Nanobody substitutions against a Clostridium scindens winged helix-turn-helix transcriptional regulator

The target is a winged helix-turn-helix transcriptional regulator from Clostridium scindens.

Target sequence: MEQIEMNYPKEFDELVDSFYEIERILNALEKKPRTYGAENLLYSGEAHTLKIIAENEGLTQKALSELMYRTKGATSIMVDKLVKKGLIIKSSGRGDQRKNTLCLTEEGKTVNKNHLKYDEDWIASWFHSMEISPEQLATTNEVIKKCIEYYKKNFIGQNSCP

Starting nanobody, numbered sequentially rather than by an antibody scheme: QVQLVESGGGLVQAGGSLRLSCAASGATFSIAEITWFRQAPGKEREFVAAVTLRSGITTYLPSVKGRFTISRDNAKNTVYLQMSSLKPEDTAVYYCGGGPIPGYRDPDDIDYWGQGTQVTVSS

In silico complex, binder last:
Amino acid sequence: MEQIEMNYPKEFDELVDSFYEIERILNALEKKPRTYGAENLLYSGEAHTLKIIAENEGLTQKALSELMYRTKGATSIMVDKLVKKGLIIKSSGRGDQRKNTLCLTEEGKTVNKNHLKYDEDWIASWFHSMEISPEQLATTNEVIKKCIEYYKKNFIGQNSCP
Amino acid sequence: QVQLVESGGGLVQAGGSLRLSCAASGATFSIAEITWFRQAPGKEREFVAAVTLRSGITTYLPSVKGRFTISRDNAKNTVYLQMSSLKPEDTAVYYCGGGPIPGYRDPDDIDYWGQGTQVTVSS
Repeated sequence: MEQIEMNYPKEFDELVDSFYEIERILNALEKKPRTYGAENLLYSGEAHTLKIIAENEGLTQKALSELMYRTKGATSIMVDKLVKKGLIIKSSGRGDQRKNTLCLTEEGKTVNKNHLKYDEDWIASWFHSMEISPEQLATTNEVIKKCIEYYKKNFIGQNSCP
Repeated sequence: QVQLVESGGGLVQAGGSLRLSCAASGATFSIAEITWFRQAPGKEREFVAAVTLRSGITTYLPSVKGRFTISRDNAKNTVYLQMSSLKPEDTAVYYCGGGPIPGYRDPDDIDYWGQGTQVTVSS
């Protein structure tokens, strides 16, 4: 008969603390809008949402909220911002009676393409400064994926039953 | 640990041309974008043009678009601003700035600055 262990190594505390610190840093960066090679200024949340729509063109706002881990209300606000900026359109699908689906405009496609290239430029700059081995990357990615699945199951699943 | 040095400023008559250079040294791999700003007397620093060093994406202040061209020479760690059809309102100190995150246009978000080079356009 095995007893359930309630303790954990301090390295896991350190990992969890690192997640919170990264979150605080990323939230601070969120307050600083950027251009993505066009004259439109976007916050990082807007650029990320545009990318999700680009990868899933034709999705509904409901599907988008699920992919973003956001409420339907927060998703609707974000969609309206992107429509106002001329980056996406809501399409009701002529002749098929579908609810509003989301697609990029031509400007939205250009902004998203530039967003991806800006991210590559940024990531390359940071990667070279960190001196990380391929083995460290592989092991870290495995751990992070386990953390993501745990968070989805335990903190998101209460509001989005599969 | 990153140094940016501008050169190529001077006095030129309206309608003339100048080429500014921004030479980067030190830990230049930490710079993803080089940006030109300018500051006229009594005014705030104003974005002029930028280029990403890996992808080559360029952006321009609307009033200089078509007259100024930003380009890069990664082998020399140098970015150029070719200025043509210069006007007296282009008179300013020109600064290059740089940082690891591309797309910032507020001077307060720029990580590294050069000392500036004067451009004066006479009538």

All structures and binding changes described here are computational predictions, not experimental observations.

In the S55->N + T59->V mutant, predicted recognition of the target is poorer than in the parent sequence, the best design so far. In CDR2, S55 lies against the target's K117 and hydrogen bonds to its D121, while T59 touches target G37. The mutant has no reliable modelled pose, so neither substitution can be singled out.

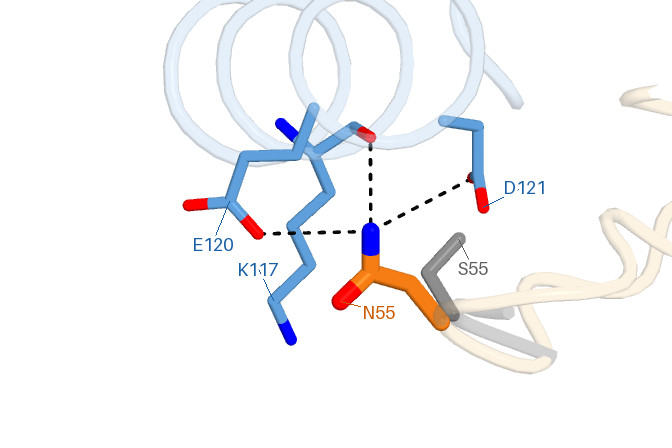
S55->N near target K117, E120 and D121, with the old side chain gray, the new one orange and target residues blue. Dashes in these pictures mark polar contacts in a single prediction; the text goes by what most predictions agree on, which may be fewer bonds.

The mutant T52->S + I101->V gives a predicted loss of affinity. Each substitution removes a methyl group. S52 keeps the hydrogen bond to target D121 but no longer rests against target Y118, which may account for the loss. V101, in CDR3, still meets the target's R34 and W122.

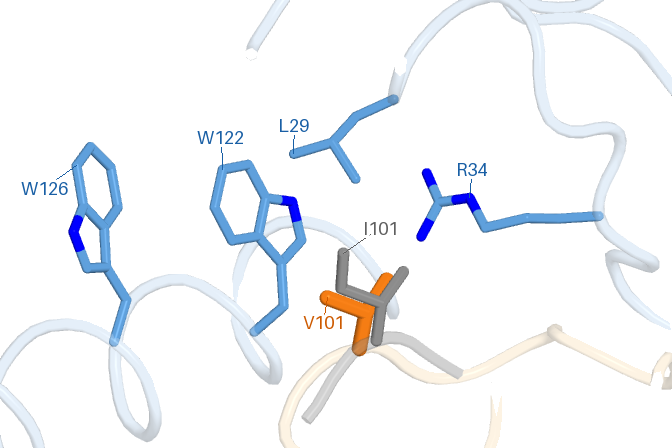
I101->V with target L29, R34, W122 and W126.

Our model suggests that I101->T + G103->S strongly hinders recognition, and it finds no convincing pose. In the parent, I101 contacts the target's R34 and W122, and G103 makes a backbone-to-backbone hydrogen bond with target T35. Threonine may be too polar beside the tryptophan, or the close backbone approach may leave no room for serine.

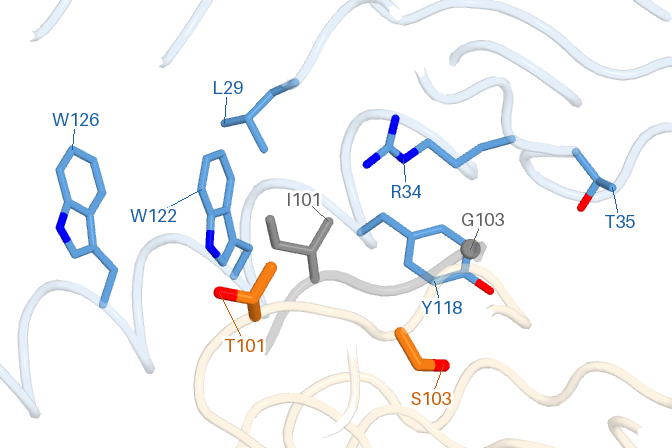
I101->T + G103->S with target R34, T35, Y118 and W122.

For F29->Y + G103->H, the predicted outcome is a greatly destabilized complex with no dependable pose. F29, in CDR1, normally leans on target H128 and here gains only a hydroxyl. Replacing the glycine paired with target T35 by a bulky ring seems the likelier cause.

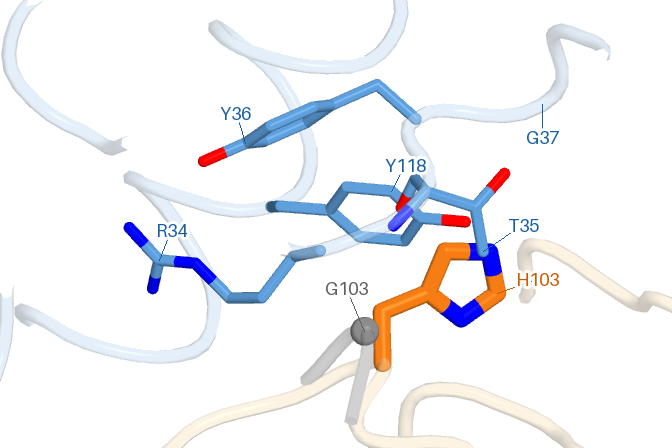
G103->H with target R34, T35, Y36 and Y118.

In the R54->L + P102->S mutant, predicted recognition is far poorer, and the pose is uncertain. The parent's R54 lies along target D121 and A124 and hydrogen bonds to H128. P102 sits against the target's Y118 and W122 while its backbone bonds to R34. Leucine lacks arginine's polar tip, and serine lacks the rigid, nonpolar ring that suits aromatic neighbors.

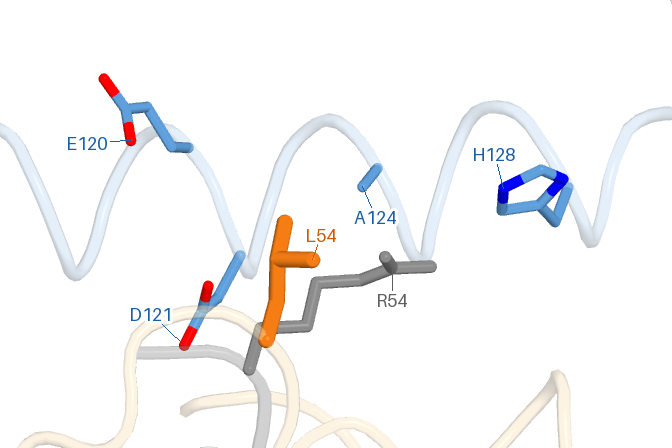
R54->L with target E120, D121, A124 and H128.

The mutant I57->V + Y104->F gives a predicted gain in affinity and becomes the parent sequence. V57 stays against the target's K117 and Y118 but leaves N114. F104 keeps the contacts with target K32 and R34, suggesting that the hydroxyl is dispensable. Nearby, binder T52 now also packs against target D121, and binder R54 forms a backbone hydrogen bond to it, so a better-seated CDR2 may contribute.

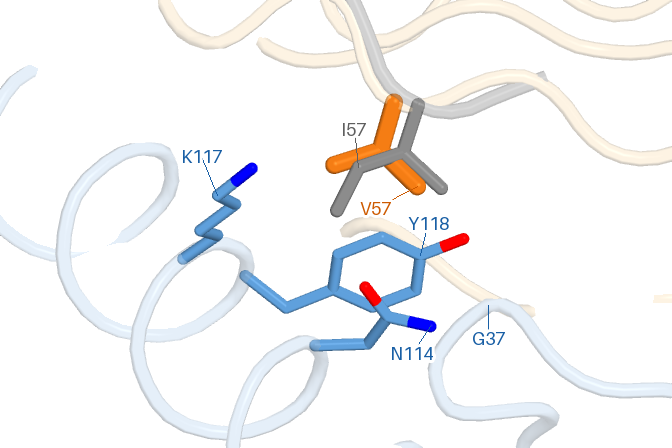
I57->V with target G37, N114, K117 and Y118.

Our model suggests that A32->P + P102->E severely hinders recognition, leaving no trustworthy pose. A32 touches target D121, and proline there could distort CDR1. Glutamate at 102 would bring a charge to the target's Y118 and W122, where burying it is probably costly.

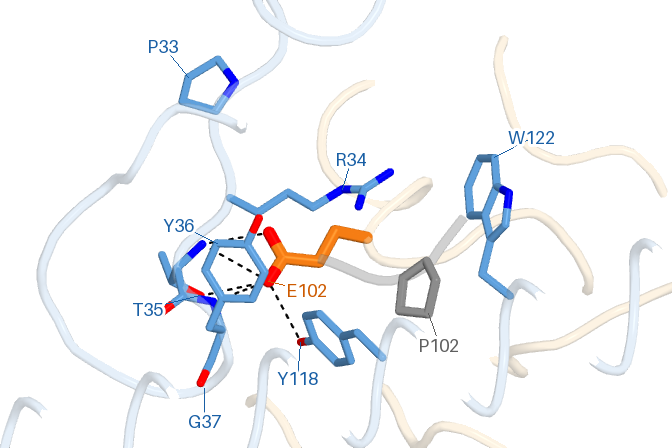
P102->E with target R34, Y118 and W122.

The computed outcome of S30->L + E33->S is a less stable complex. The backbone of S30 hydrogen bonds to target S125, whereas L30 only grazes S125 and S129. The binder's E33 just brushes target Y118, and S33 has no lasting contact. These losses may outweigh V57's renewed contact with target N114.

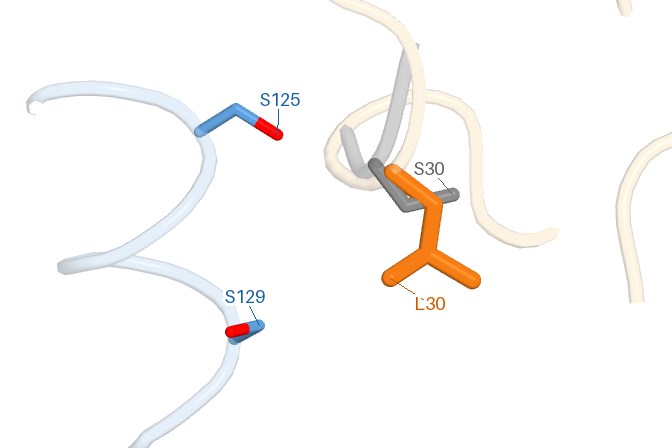
S30->L with target S125 and S129.

In the R54->Q + P102->T mutant, predicted recognition is much poorer, with no credible pose. R54 provides a backbone bond to target D121 and a contact with A124, both plausible for glutamine too. Suspicion falls more on P102, since another replacement of its ring beside target Y118 and W122 coincides with a large loss.

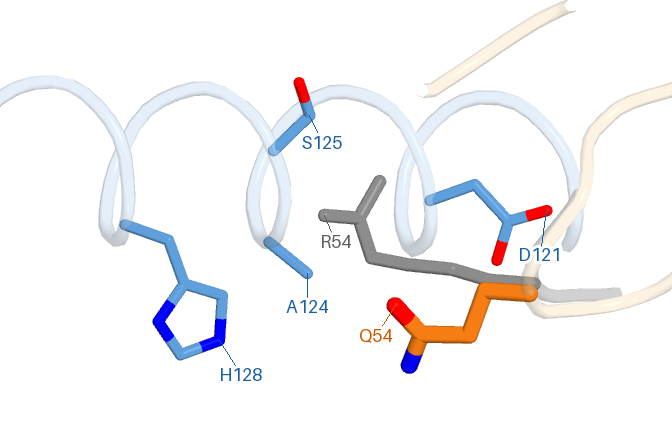
R54->Q with target D121, A124, S125 and H128.

The mutant F29->L + D108->E gives a predicted affinity gain, and both substitutions enter the parent sequence. In the outgoing parent, F29 touches the target's H128 and S129 and bonds to S125 through its backbone. Binder L29 keeps only the H128 contact. Target S125 also loses its bond to binder S30 and instead pairs with the backbone of binder P100. Neither D108 nor E108 steadily touches the target, and the contacts do not clearly explain the gain.

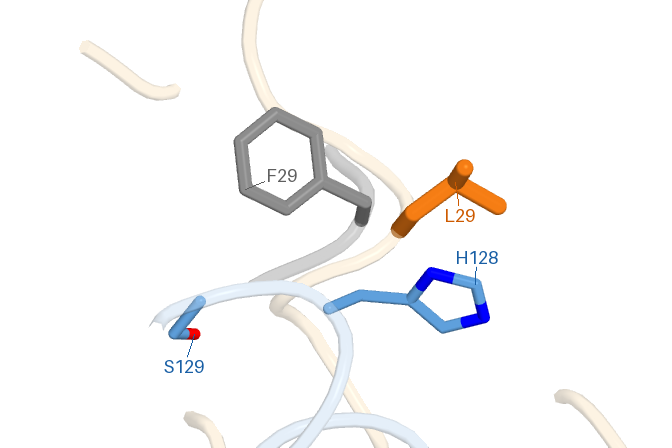
F29->L with target H128 and S129.

Our model suggests that R54->N + F104->I hinders recognition. N54 keeps the backbone bond to target D121 but loses A124, and I104 meets target R34 but not K32. The binder's S30 and L53 gain backbone bonds to target S125 and D121, respectively, while T52, P100 and P102 lose their hydrogen bonds. The smaller side chains may cover too little surface to hold the loops in place.

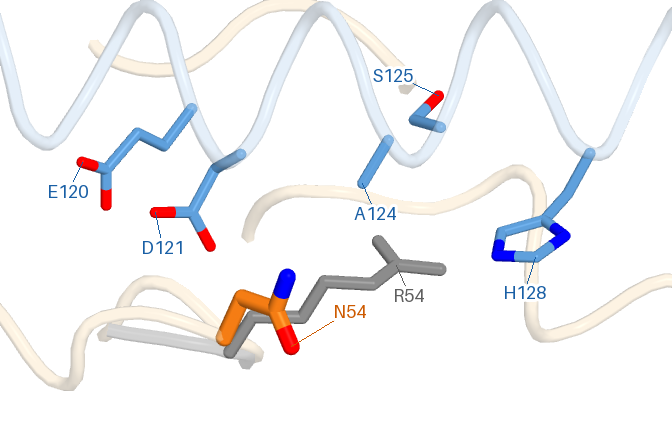
R54->N with target E120, D121, A124, S125 and H128.

For S55->Y + P102->W, the predicted outcome is a strongly destabilized complex whose pose is unresolved. Large aromatics replace compact residues at both sites, S55 beside target K117 and D121, and P102 beside target Y118 and W122. Crowding at either is plausible.

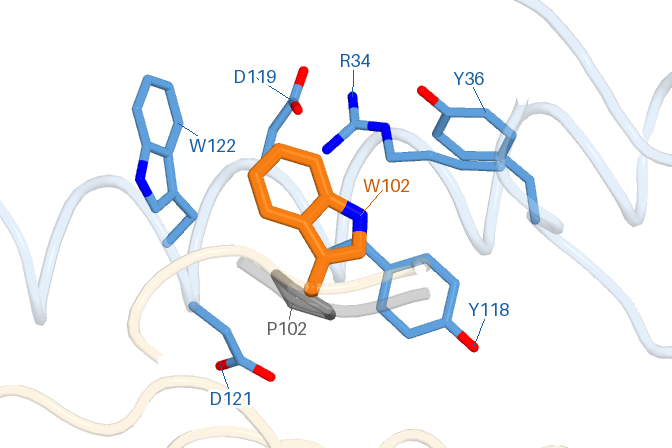
P102->W with target R34, Y118, D121 and W122.

In the L29->I + F104->Y mutant, predicted recognition is poorer than in the parent. I29 keeps the contact with target H128. Its backbone and that of S30 now bond to target S125, while binder P100 loses that bond. Y104 touches the target's K32 and R34 just as phenylalanine does. The result is consistent with a preference for F104, but the CDR1 change could equally be responsible.

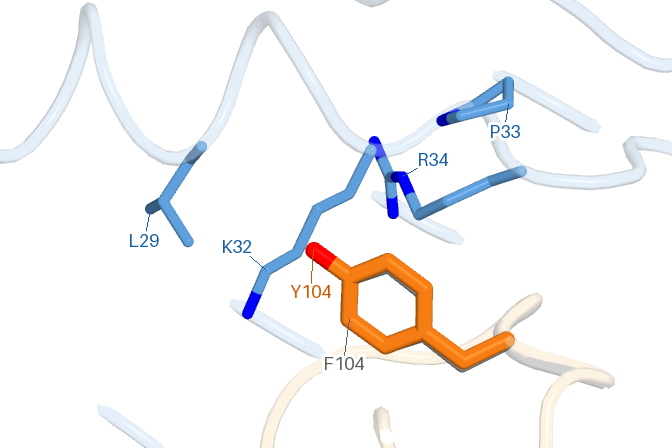
F104->Y with target L29, K32, P33 and R34.

The mutant R54->I + R105->T gives a predicted gain in affinity and is carried forward as the parent sequence. I54 keeps the backbone bond to target D121 and trades contact with A124 for E120. T105, like the arginine, rests on target T35. Binder L53 adds a backbone bond to target D121, V57 reaches target N114 and T59 reaches target T35, although T52 loses its hydrogen bond to D121. Shorter, branched side chains may let the loops settle more closely. Since isoleucine is accepted here, the earlier losses involving position 54 probably do not reflect a need for arginine.

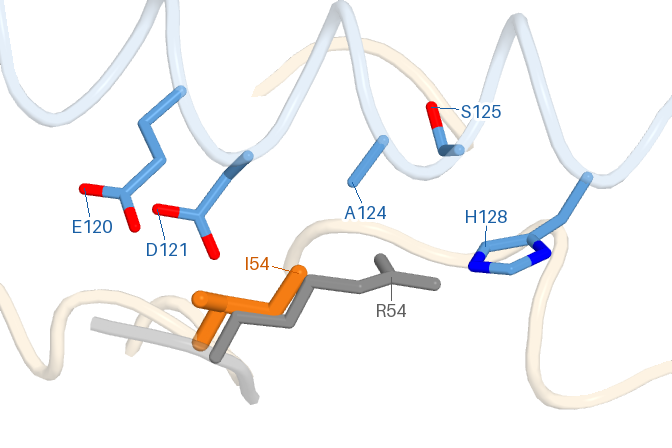
R54->I with target E120, D121, A124, S125 and H128.

Our model suggests that S55->R + F104->Y greatly hinders recognition. R55 forms a salt bridge with target E120 but puts positive charge close to target K117. It also keeps only the backbone bond to target D121, dropping serine's additional hydrogen bond. Binder I54 loses its E120 contact, while T52 regains its D121 bond. Y104 retains its usual contacts, so repulsion and lost bonding at 55 are the more likely explanation, though the tyrosine may contribute.

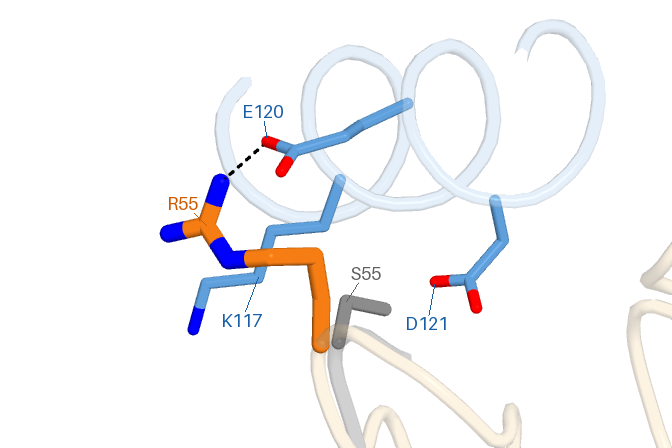
S55->R with target K117, E120 and D121.

The predicted outcome of S30->I + P107->A is an essentially unchanged complex, and the parent is retained. Where S30 scarcely reaches the target, I30 lies against its H128 and S129 and bonds to S125 through the backbone. Binder I54 gains contact with target D121, but P100 loses its S125 bond, so the changes may cancel. Position 107 has no persistent target contact in either form.

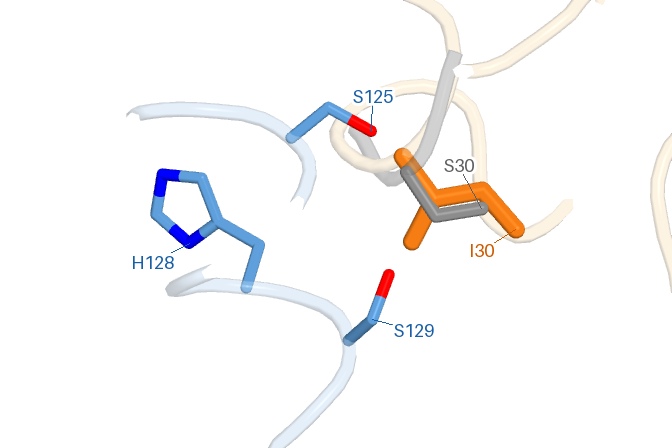
S30->I with target S125, H128 and S129.

In the L29->Y + G103->R mutant, predicted recognition is far poorer, and no pose emerges with confidence. Tyrosine enlarges the residue facing target H128. Arginine adds bulk and charge where the binder's backbone pairs with target T35, next to the positive R34. Every G103 replacement tried accompanies a large loss, which points to the glycine, although none is tested alone.

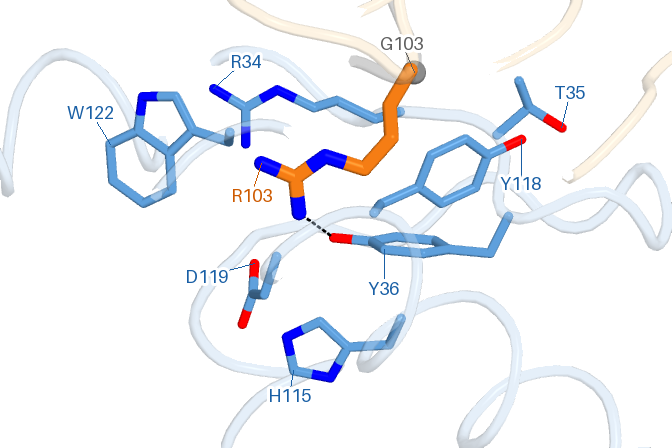
G103->R with target R34, T35, Y36, Y118 and W122.

The best design overall carries F29->L + R54->I + I57->V + Y104->F + R105->T + D108->E. It is predicted to bind far better than the starting nanobody, with moderate confidence in the modelled interface.

Final sequence: QVQLVESGGGLVQAGGSLRLSCAASGATLSIAEITWFRQAPGKEREFVAAVTLISGVTTYLPSVKGRFTISRDNAKNTVYLQMSSLKPEDTAVYYCGGGPIPGFTDPEDIDYWGQGTQVTVSS

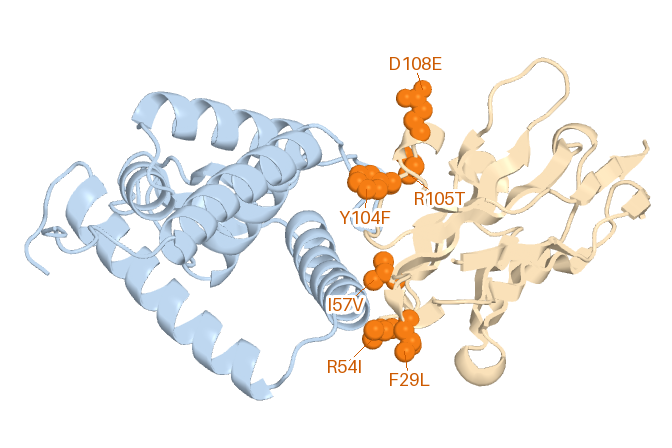
The final complex, with the target pale blue, the binder pale orange and side chains that differ from the start as orange spheres.

The predictions favor a binder that holds both the target's K32 to T35 loop and its helical surface from N114 to H128. In CDR3, they favor nonpolar I101 against target R34 and W122, P102 against Y118 and W122, and G103 for backbone pairing with T35. An aromatic ring at binder 104, as in F104, covers target K32 and R34, while threonine suffices at 105 and acidic D109 forms a salt bridge with target K32.

In CDR2, the favored arrangement surrounds target D121 with backbone hydrogen bonds from L53, I54 and S55. It uses a small hydroxyl side chain at 55, threonine at 52 against target Y118, and compact nonpolar residues at 54 and 57. In CDR1, leucine at 29 suits target H128.

The predictions argue against replacing the binder's P102 or G103, enlarging S55, or placing positive charge beside target K117, even for a new salt bridge. Because every mutant changes two positions, these preferences are inferred from pairs of substitutions.